# Shaping a minibinder against the ATP synthase epsilon chain

The target is the ATP synthase epsilon chain of a Bacillota bacterium, or possibly one domain of it: MGSLRLRIVTPHQELLDDNVEMVILPGSEGELGVYPGHIPLVTTLRDGEIQAGKGEKERRFRVSGSWAKISSEQVIVLAREAELLDGVNR

The starting binder is a 92-residue miniprotein: SEIVYIERPPLSGLSKEAQEAFDEIFFTIFGENIVDVKIDEKGNWVFALEVTKEELERKKKILEELAKENPELAEAIKKLIEFIDKAIEKLQ

A model of the two together, with the target as the first chain:
């Protein structure tokens, strides 16, 4: 229903700054799904993939050495390395 | 509260473990204060932090206690305290 502002930032560039319906993060203890209204959370992420949005607008990013700051309307991912993955949206 | 802009400090003199500890502690204690992140012309993260001087001084005391209890973190914490002192200076 609402949207999240998702930012993915590395030391070299801001790889993404866009509104998405949801994001799936590679949490230390398993996949973490974030939708608008999520409780505040600051967490490390394991190396893995971020799924930004779903359906036709879905994008995937590989990240390593990363952290996420989650709030009700925004997710900021800080990553030592990140790249947009080419591929078929799922 | 006020918004201050501060570069992530250079960590090249620290071990990889200390650099990772710096980032983990930094994000833990300042994560909720980060309202923006920019990249400067040298490729460094510049944080926009929404803080008060009182809040910064309280975080500094917490870090000093953490270093006393965890000597292996002392180098990372020293860099964090330097960062806090710079933030306090900018609020003046």
């Amino acid at each position: 229903m609402g949207s999240l502002r998702l930012r993915i930032v590395t030391p070299h560039q801001e790889l993404l700054d866009d509104n998405v319906e949801m994001v799936i993060l590679p949490g230390s203890e398993g996949e973490l799904g974030v939708y608008p209204g999520h409780i505040p959370l600051v967490t490390t992420l394991r190396d893995g993939e971020i799924q930004a949005g779903k359906g036709e607008k879905e994008r995937r990013f590989r990240v390593s050495g990363s952290w996420a700051k989650i709030s009700s309307e925004q997710v900021i991912v800080l990553a030592r390395e990140a790249e947009l993955l080419d591929g078929v949206n799922r | 509260s006020e918004i201050v802009y501060i570069e992530r400090p250079p960590l090249s003199g620290l071990s990889k473990e200390a650099q990772e500890a710096f980032d983990e502690i930094f994000f833990t204690i300042f994560g909720e204060n980060i309202v923006d992140v920019k990249i400067d012309e040298k490729g460094n993260w510049v944080f926009a932090l929404e803080v008060t001087k009182e809040e910064l001084e309280r975080k500094k005391k917490i870090l000093e206690e953490l270093a006393k209890e965890n000597p292996e973190l002392a180098e990372a914490i020293k860099k964090l305290i330097e960062f806090i002192d710079k933030a306090i200076e900018k609020l003046q």

The site lies mostly on the target's strands, offering nonpolar surface at V9, W67 and L78, positive charge at R7, K69 and R80, and a loop at P11 and H12. The binder meets it with helix 1 and strands 2 and 3. All structures and binding effects described here come from computer prediction, with no laboratory measurement behind them. Each mutant is made from the running best and compared with it.

## The binder's strand 2 and helix 1

What does D36E+I39Q do in strand 2? Computed binding goes down. The binder's D36 forms a salt bridge with target R7, and its I39 rests against target V9 and Q13, but the mutant has no reliable pose. A longer acid or a polar replacement for isoleucine could be responsible.

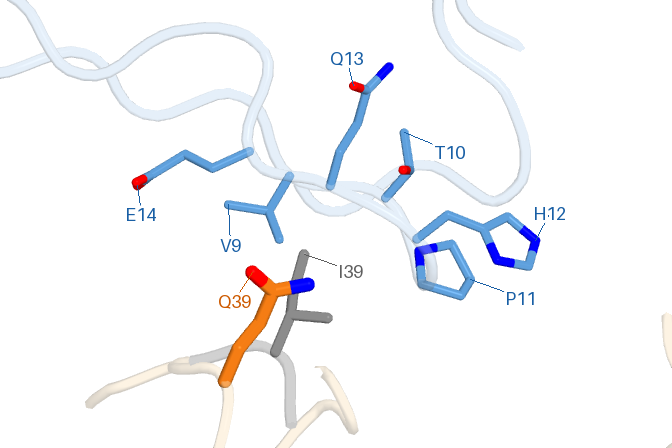
I39Q beside target V9 through E14, with the old side chain in gray, the new one in orange and target residues in blue. Only one of the repeated predictions is pictured each time, with dashes for its possible hydrogen bonds; only those that persist from model to model count as bonds in the text.

How does Q19V+E24A fare in helix 1? Predicted affinity stays about level. The original residues only graze target R80 and W67, respectively, so there may be little to lose, though the mutant's placement is uncertain.

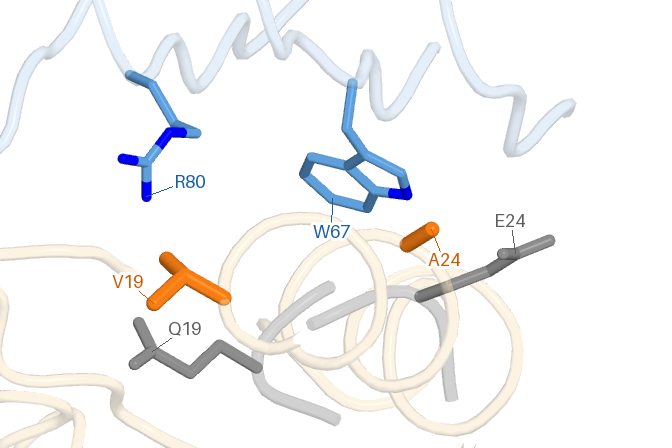
Q19V+E24A with target W67 and R80.

What about reversing two helix charges with D23K+E24K? Predicted affinity falls. The binder's D23 lies against target W67 and pairs with R80, so a lysine would plausibly trade attraction for repulsion. Without a dependable pose, and with E24 also changed, that remains an inference.

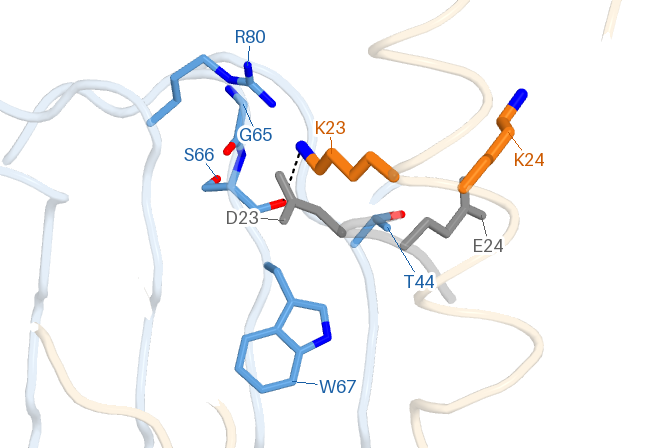
D23K+E24K near target T44, W67 and R80.

How does E24N+G31S, in the same helix, compare? Computed binding drops. The binder's E24 only brushes target W67, as G31 does V42 and K69. The mutant cannot be placed with confidence, and these faint contacts do not explain the loss.

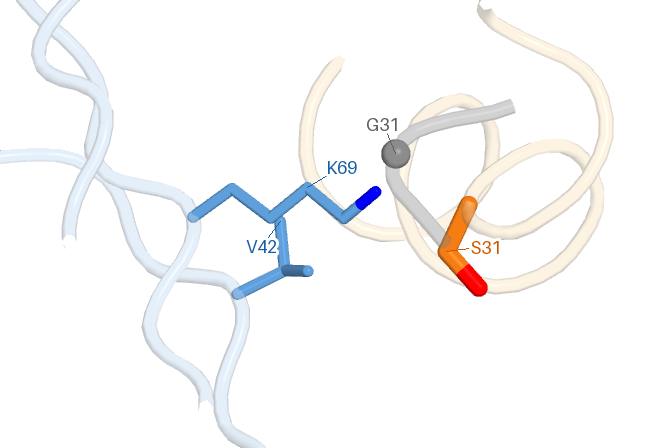
G31S with target V42 and K69.

What happens with E24R alone? Computed binding hardly moves, although the pose is again uncertain. Tolerance of a charge reversal at this marginal contact with target W67 points to D23K as the likelier problem in the double lysine mutant.

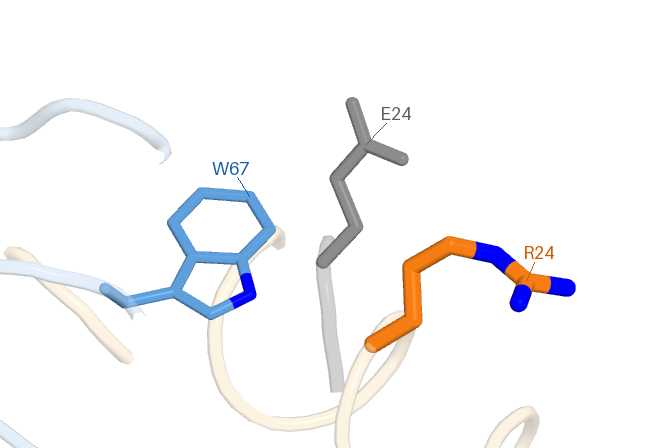
E24R with target W67.

Does E20L, a turn earlier in the helix, matter? Predicted affinity is much the same. Glutamate and leucine both merely skim target R80, suggesting that this position contributes little.

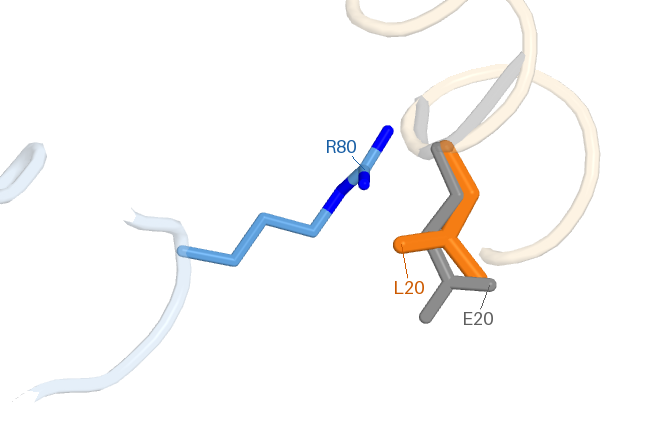
E20L with target R80, the old binder overlaid on the new pose.

What comes of F27P in the helix? Computed binding holds about steady. Phenylalanine contacts target W67 and L78, while proline keeps only W67. The binder's I34 now reaches W67 and its V37 reaches V9, which may compensate.

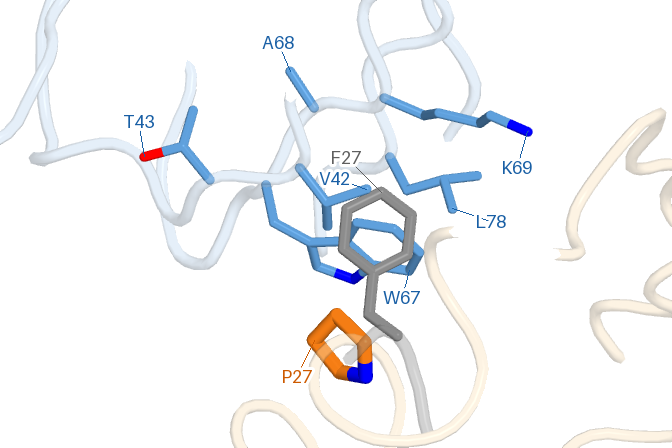
F27P near target V42, W67, K69 and L78.

## The binder's strands and the helix beside them

How does D36W play out in strand 2? Predicted affinity shows no real change. The salt bridge to target R7 gives way to tryptophan packing, and binder V37 loses its backbone hydrogen bond to R7. An aromatic ring can lie favorably against arginine, perhaps offsetting those losses. None of the substitutions so far is kept.

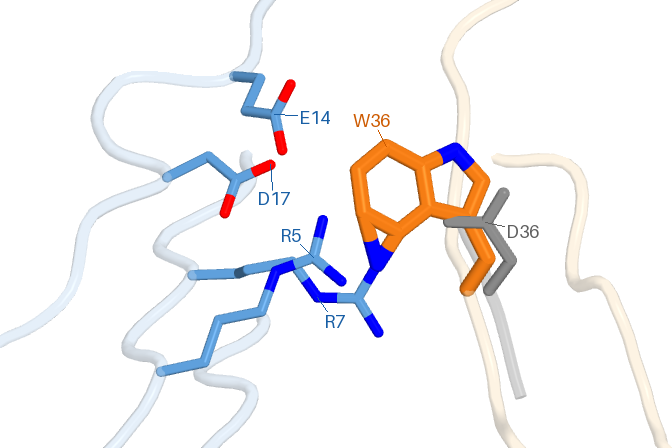
D36W among target R5, R7, E14 and D17.

What does I39P do further along that strand? Computed binding goes up sharply, and this mutant becomes the running best. Where isoleucine touches target V9 and Q13, proline nestles against P11, H12 and Q13. Binder V37 gains packing on V9, N44 forms a backbone-to-backbone hydrogen bond with P11, and W45 hydrogen-bonds to the backbone of V9. Proline's compact ring restricts its own backbone, which may hold the strand in a shape that suits the target's loop.

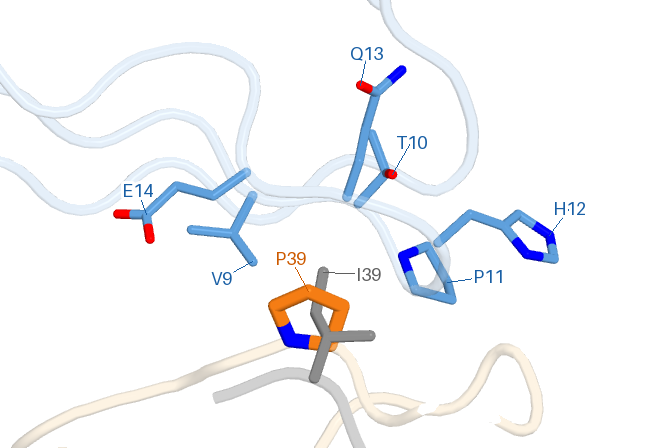
I39P beside target V9 through E14.

With P39 in place, how does F27L+K38R fare? Predicted affinity falls steeply. Binder L27 keeps the contact with target W67 and adds V42, while I34 gains packing on K69. The original K38 grazes target R7 and V9, and R38 grazes only V9. These small shifts do not account for so large a loss.

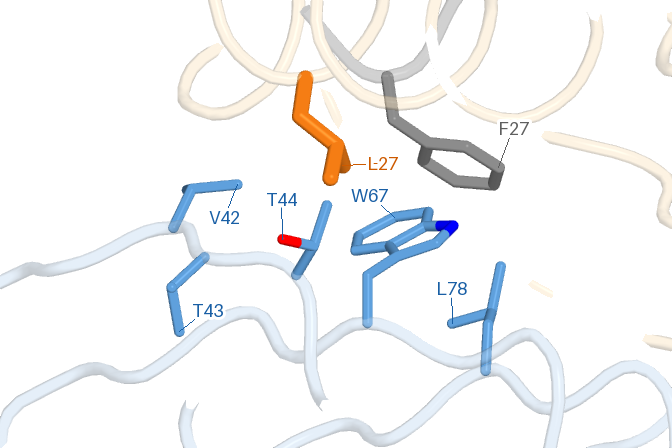
F27L near target V42, W67 and L78.

What follows from W45M+F47L in strand 3? Computed binding goes far down. The binder's W45 spans target T10, P11, L78, A79 and R80. Methionine shifts toward the stretch from V9 to E14 and leaves L78 through R80, while L47 scarcely reaches the L78 that phenylalanine covers. Binder P39 also loses H12 and Q13, and D23 loses its packing on W67. Removing both aromatic side chains seems to unsettle the wider interface.

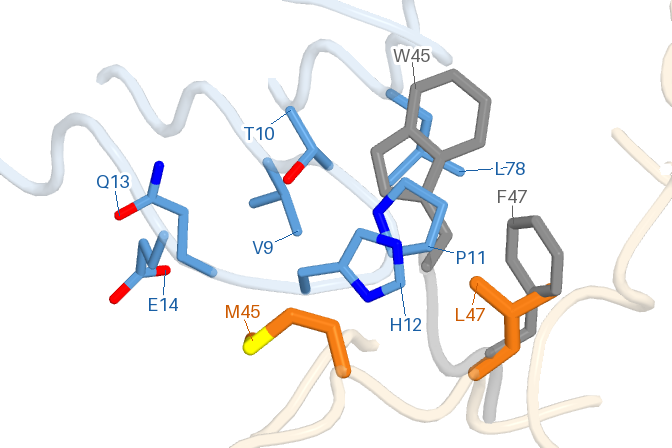
W45M+F47L with target V9 through E14 and L78, the old binder overlaid on the new pose.

And E20M+G31T in helix 1? Predicted affinity drops a long way, and no trustworthy pose emerges. The original residues only brush the target, E20 at R80 and G31 at V42 and K69. Since position 20 earlier tolerates leucine, and both mutants replacing G31 lose ground, there may be little room for a side chain at 31. Neither mutant isolates that effect.

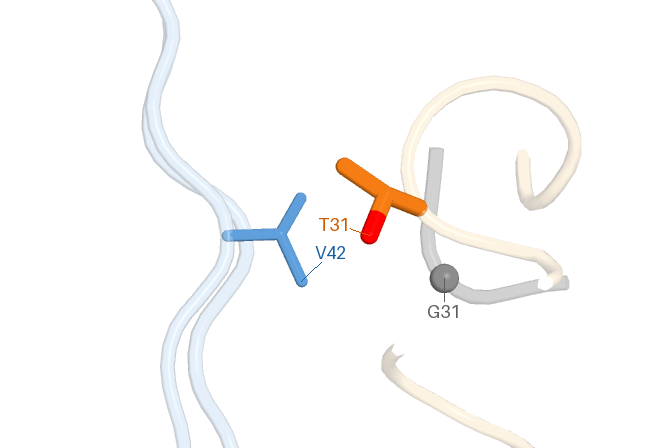
G31T with target V42.

What does W45Y do on its own? Computed binding falls heavily. Tyrosine hydrogen-bonds to the backbones of target V9 and A79, but no longer packs against A79 or R80, and binder F47 loses L78. The extra hydrogen bond apparently cannot replace the broad surface of tryptophan's double ring.

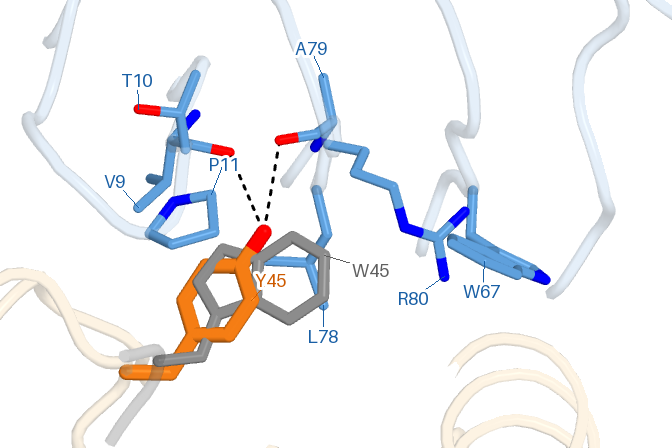
W45Y among target V9, T10, P11, L78, A79 and R80.

How does F27N+P39A turn out? Predicted affinity is much lower. Binder N27 touches target V42 and W67, and A39 keeps P11 and H12 but loses Q13. Despite some new packing elsewhere, hydrogen bonds vanish from binder I34 to target K69, N44 to P11 and W45 to V9. The last two arrive with P39, which casts suspicion on the alanine without clearing the asparagine.

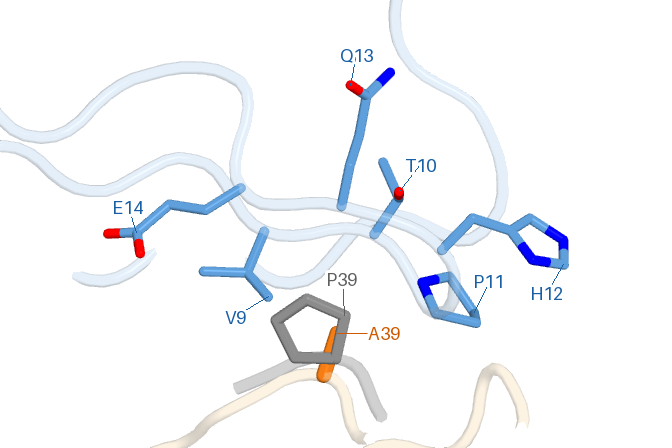
P39A beside target V9 through E14.

What about E32R+P39V? Computed binding declines sharply. Binder R32 rests on target V42, which glutamate only grazes, and V39 touches the same residues as proline. Yet binder W45 loses its packing on R80 and its hydrogen bond to V9. Proline's backbone shape may matter beyond its contacts, though E32R could share the blame.

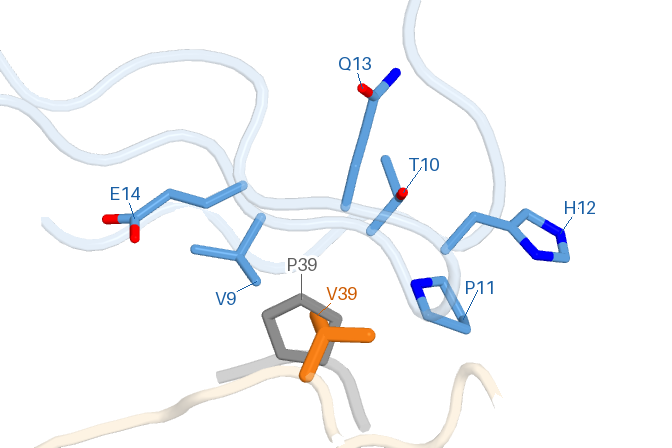
P39V beside target V9 through E14.

Where does K38D+P39L lead? Predicted affinity goes far down. Binder D38 has no lasting contact with the target, and L39 leaves P11, H12 and Q13 for V9. The gains that V37, N44 and W45 make with proline disappear, again suggesting that P39 organizes its neighbors, although K38D comes along too. The I39P mutant remains the running best.

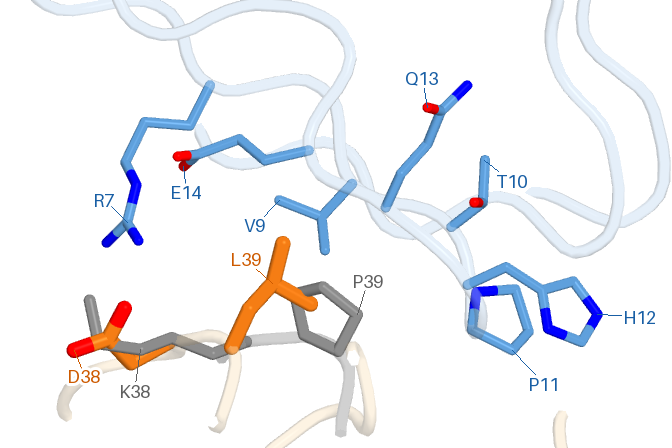
K38D+P39L with target R7 and V9 through E14.

## The binder's loops and helix 1

What does R8E+I34L do in the binder's loops? Predicted affinity rises, and both substitutions join the running best. R8, which starts out near the like-charged target R80, has no persistent contact, whereas E8 forms a salt bridge with it. L34 keeps the backbone hydrogen bond to target K69 and adds packing on K69 and L78, while binder G31 gains a backbone hydrogen bond to K69. Charge pairing and closer nonpolar fit could both contribute.

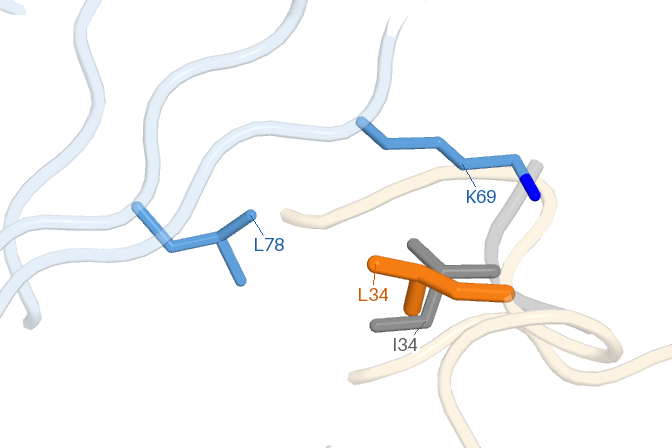
I34L with target K69 and L78.

How does F22W+F27A fare in helix 1? Computed binding goes up, and both substitutions are carried forward. Binder W22 only skims target R80, as phenylalanine does, and A27 keeps W67 while giving up L78. Binder F26 and L34 now contact W67, and K16 pairs with target D47, though the hydrogen bonds from G31 to K69 and N44 to P11 are lost. Alanine may let neighbors settle around W67, but its effect cannot be separated from that of F22W.

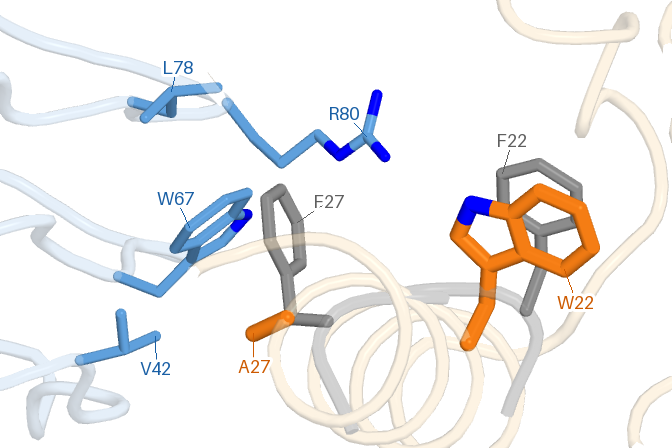
F22W+F27A with target V42, W67, L78 and R80.

## The whole interface

The best design overall carries R8E+F22W+F27A+I34L+I39P. Its modelled interface is confident, and its predicted affinity is far above that of the start.

Its sequence is: SEIVYIEEPPLSGLSKEAQEAWDEIFATIFGENLVDVKPDEKGNWVFALEVTKEELERKKKILEELAKENPELAEAIKKLIEFIDKAIEKLQ

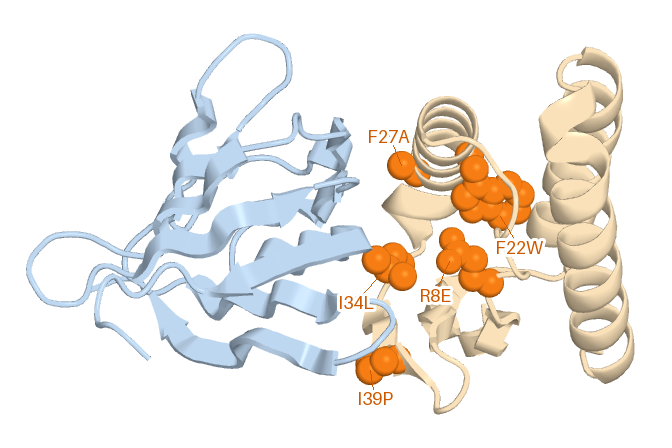
The final complex, with the target in pale blue, the binder in pale orange and side chains that differ from the start as orange spheres.

For this target, the predictions most clearly favor proline at binder position 39, against target P11, H12 and Q13, and tryptophan at 45, reaching from T10 and P11 across to L78, A79 and R80. Nonpolar V37, F47 and L34 cover target L78, with backbone hydrogen bonds from V37 to R7 and from L34 to K69. Target W67 is met by binder D23, F26, A27 and L34, so position 27 needs no large ring, although mutants containing leucine or asparagine there fare poorly.

Around this core, the predictions favor acids at binder positions 8 and 23 facing target R80. Binder K16 pairs with target D47 and D36 with R7, though tryptophan serves about as well at 36, and positions 20 and 24 look permissive. The clearest thing to avoid is shrinking W45. On the weaker evidence of paired substitutions, the predictions also discourage replacing P39, putting a positive charge at 23 or adding a side chain at G31.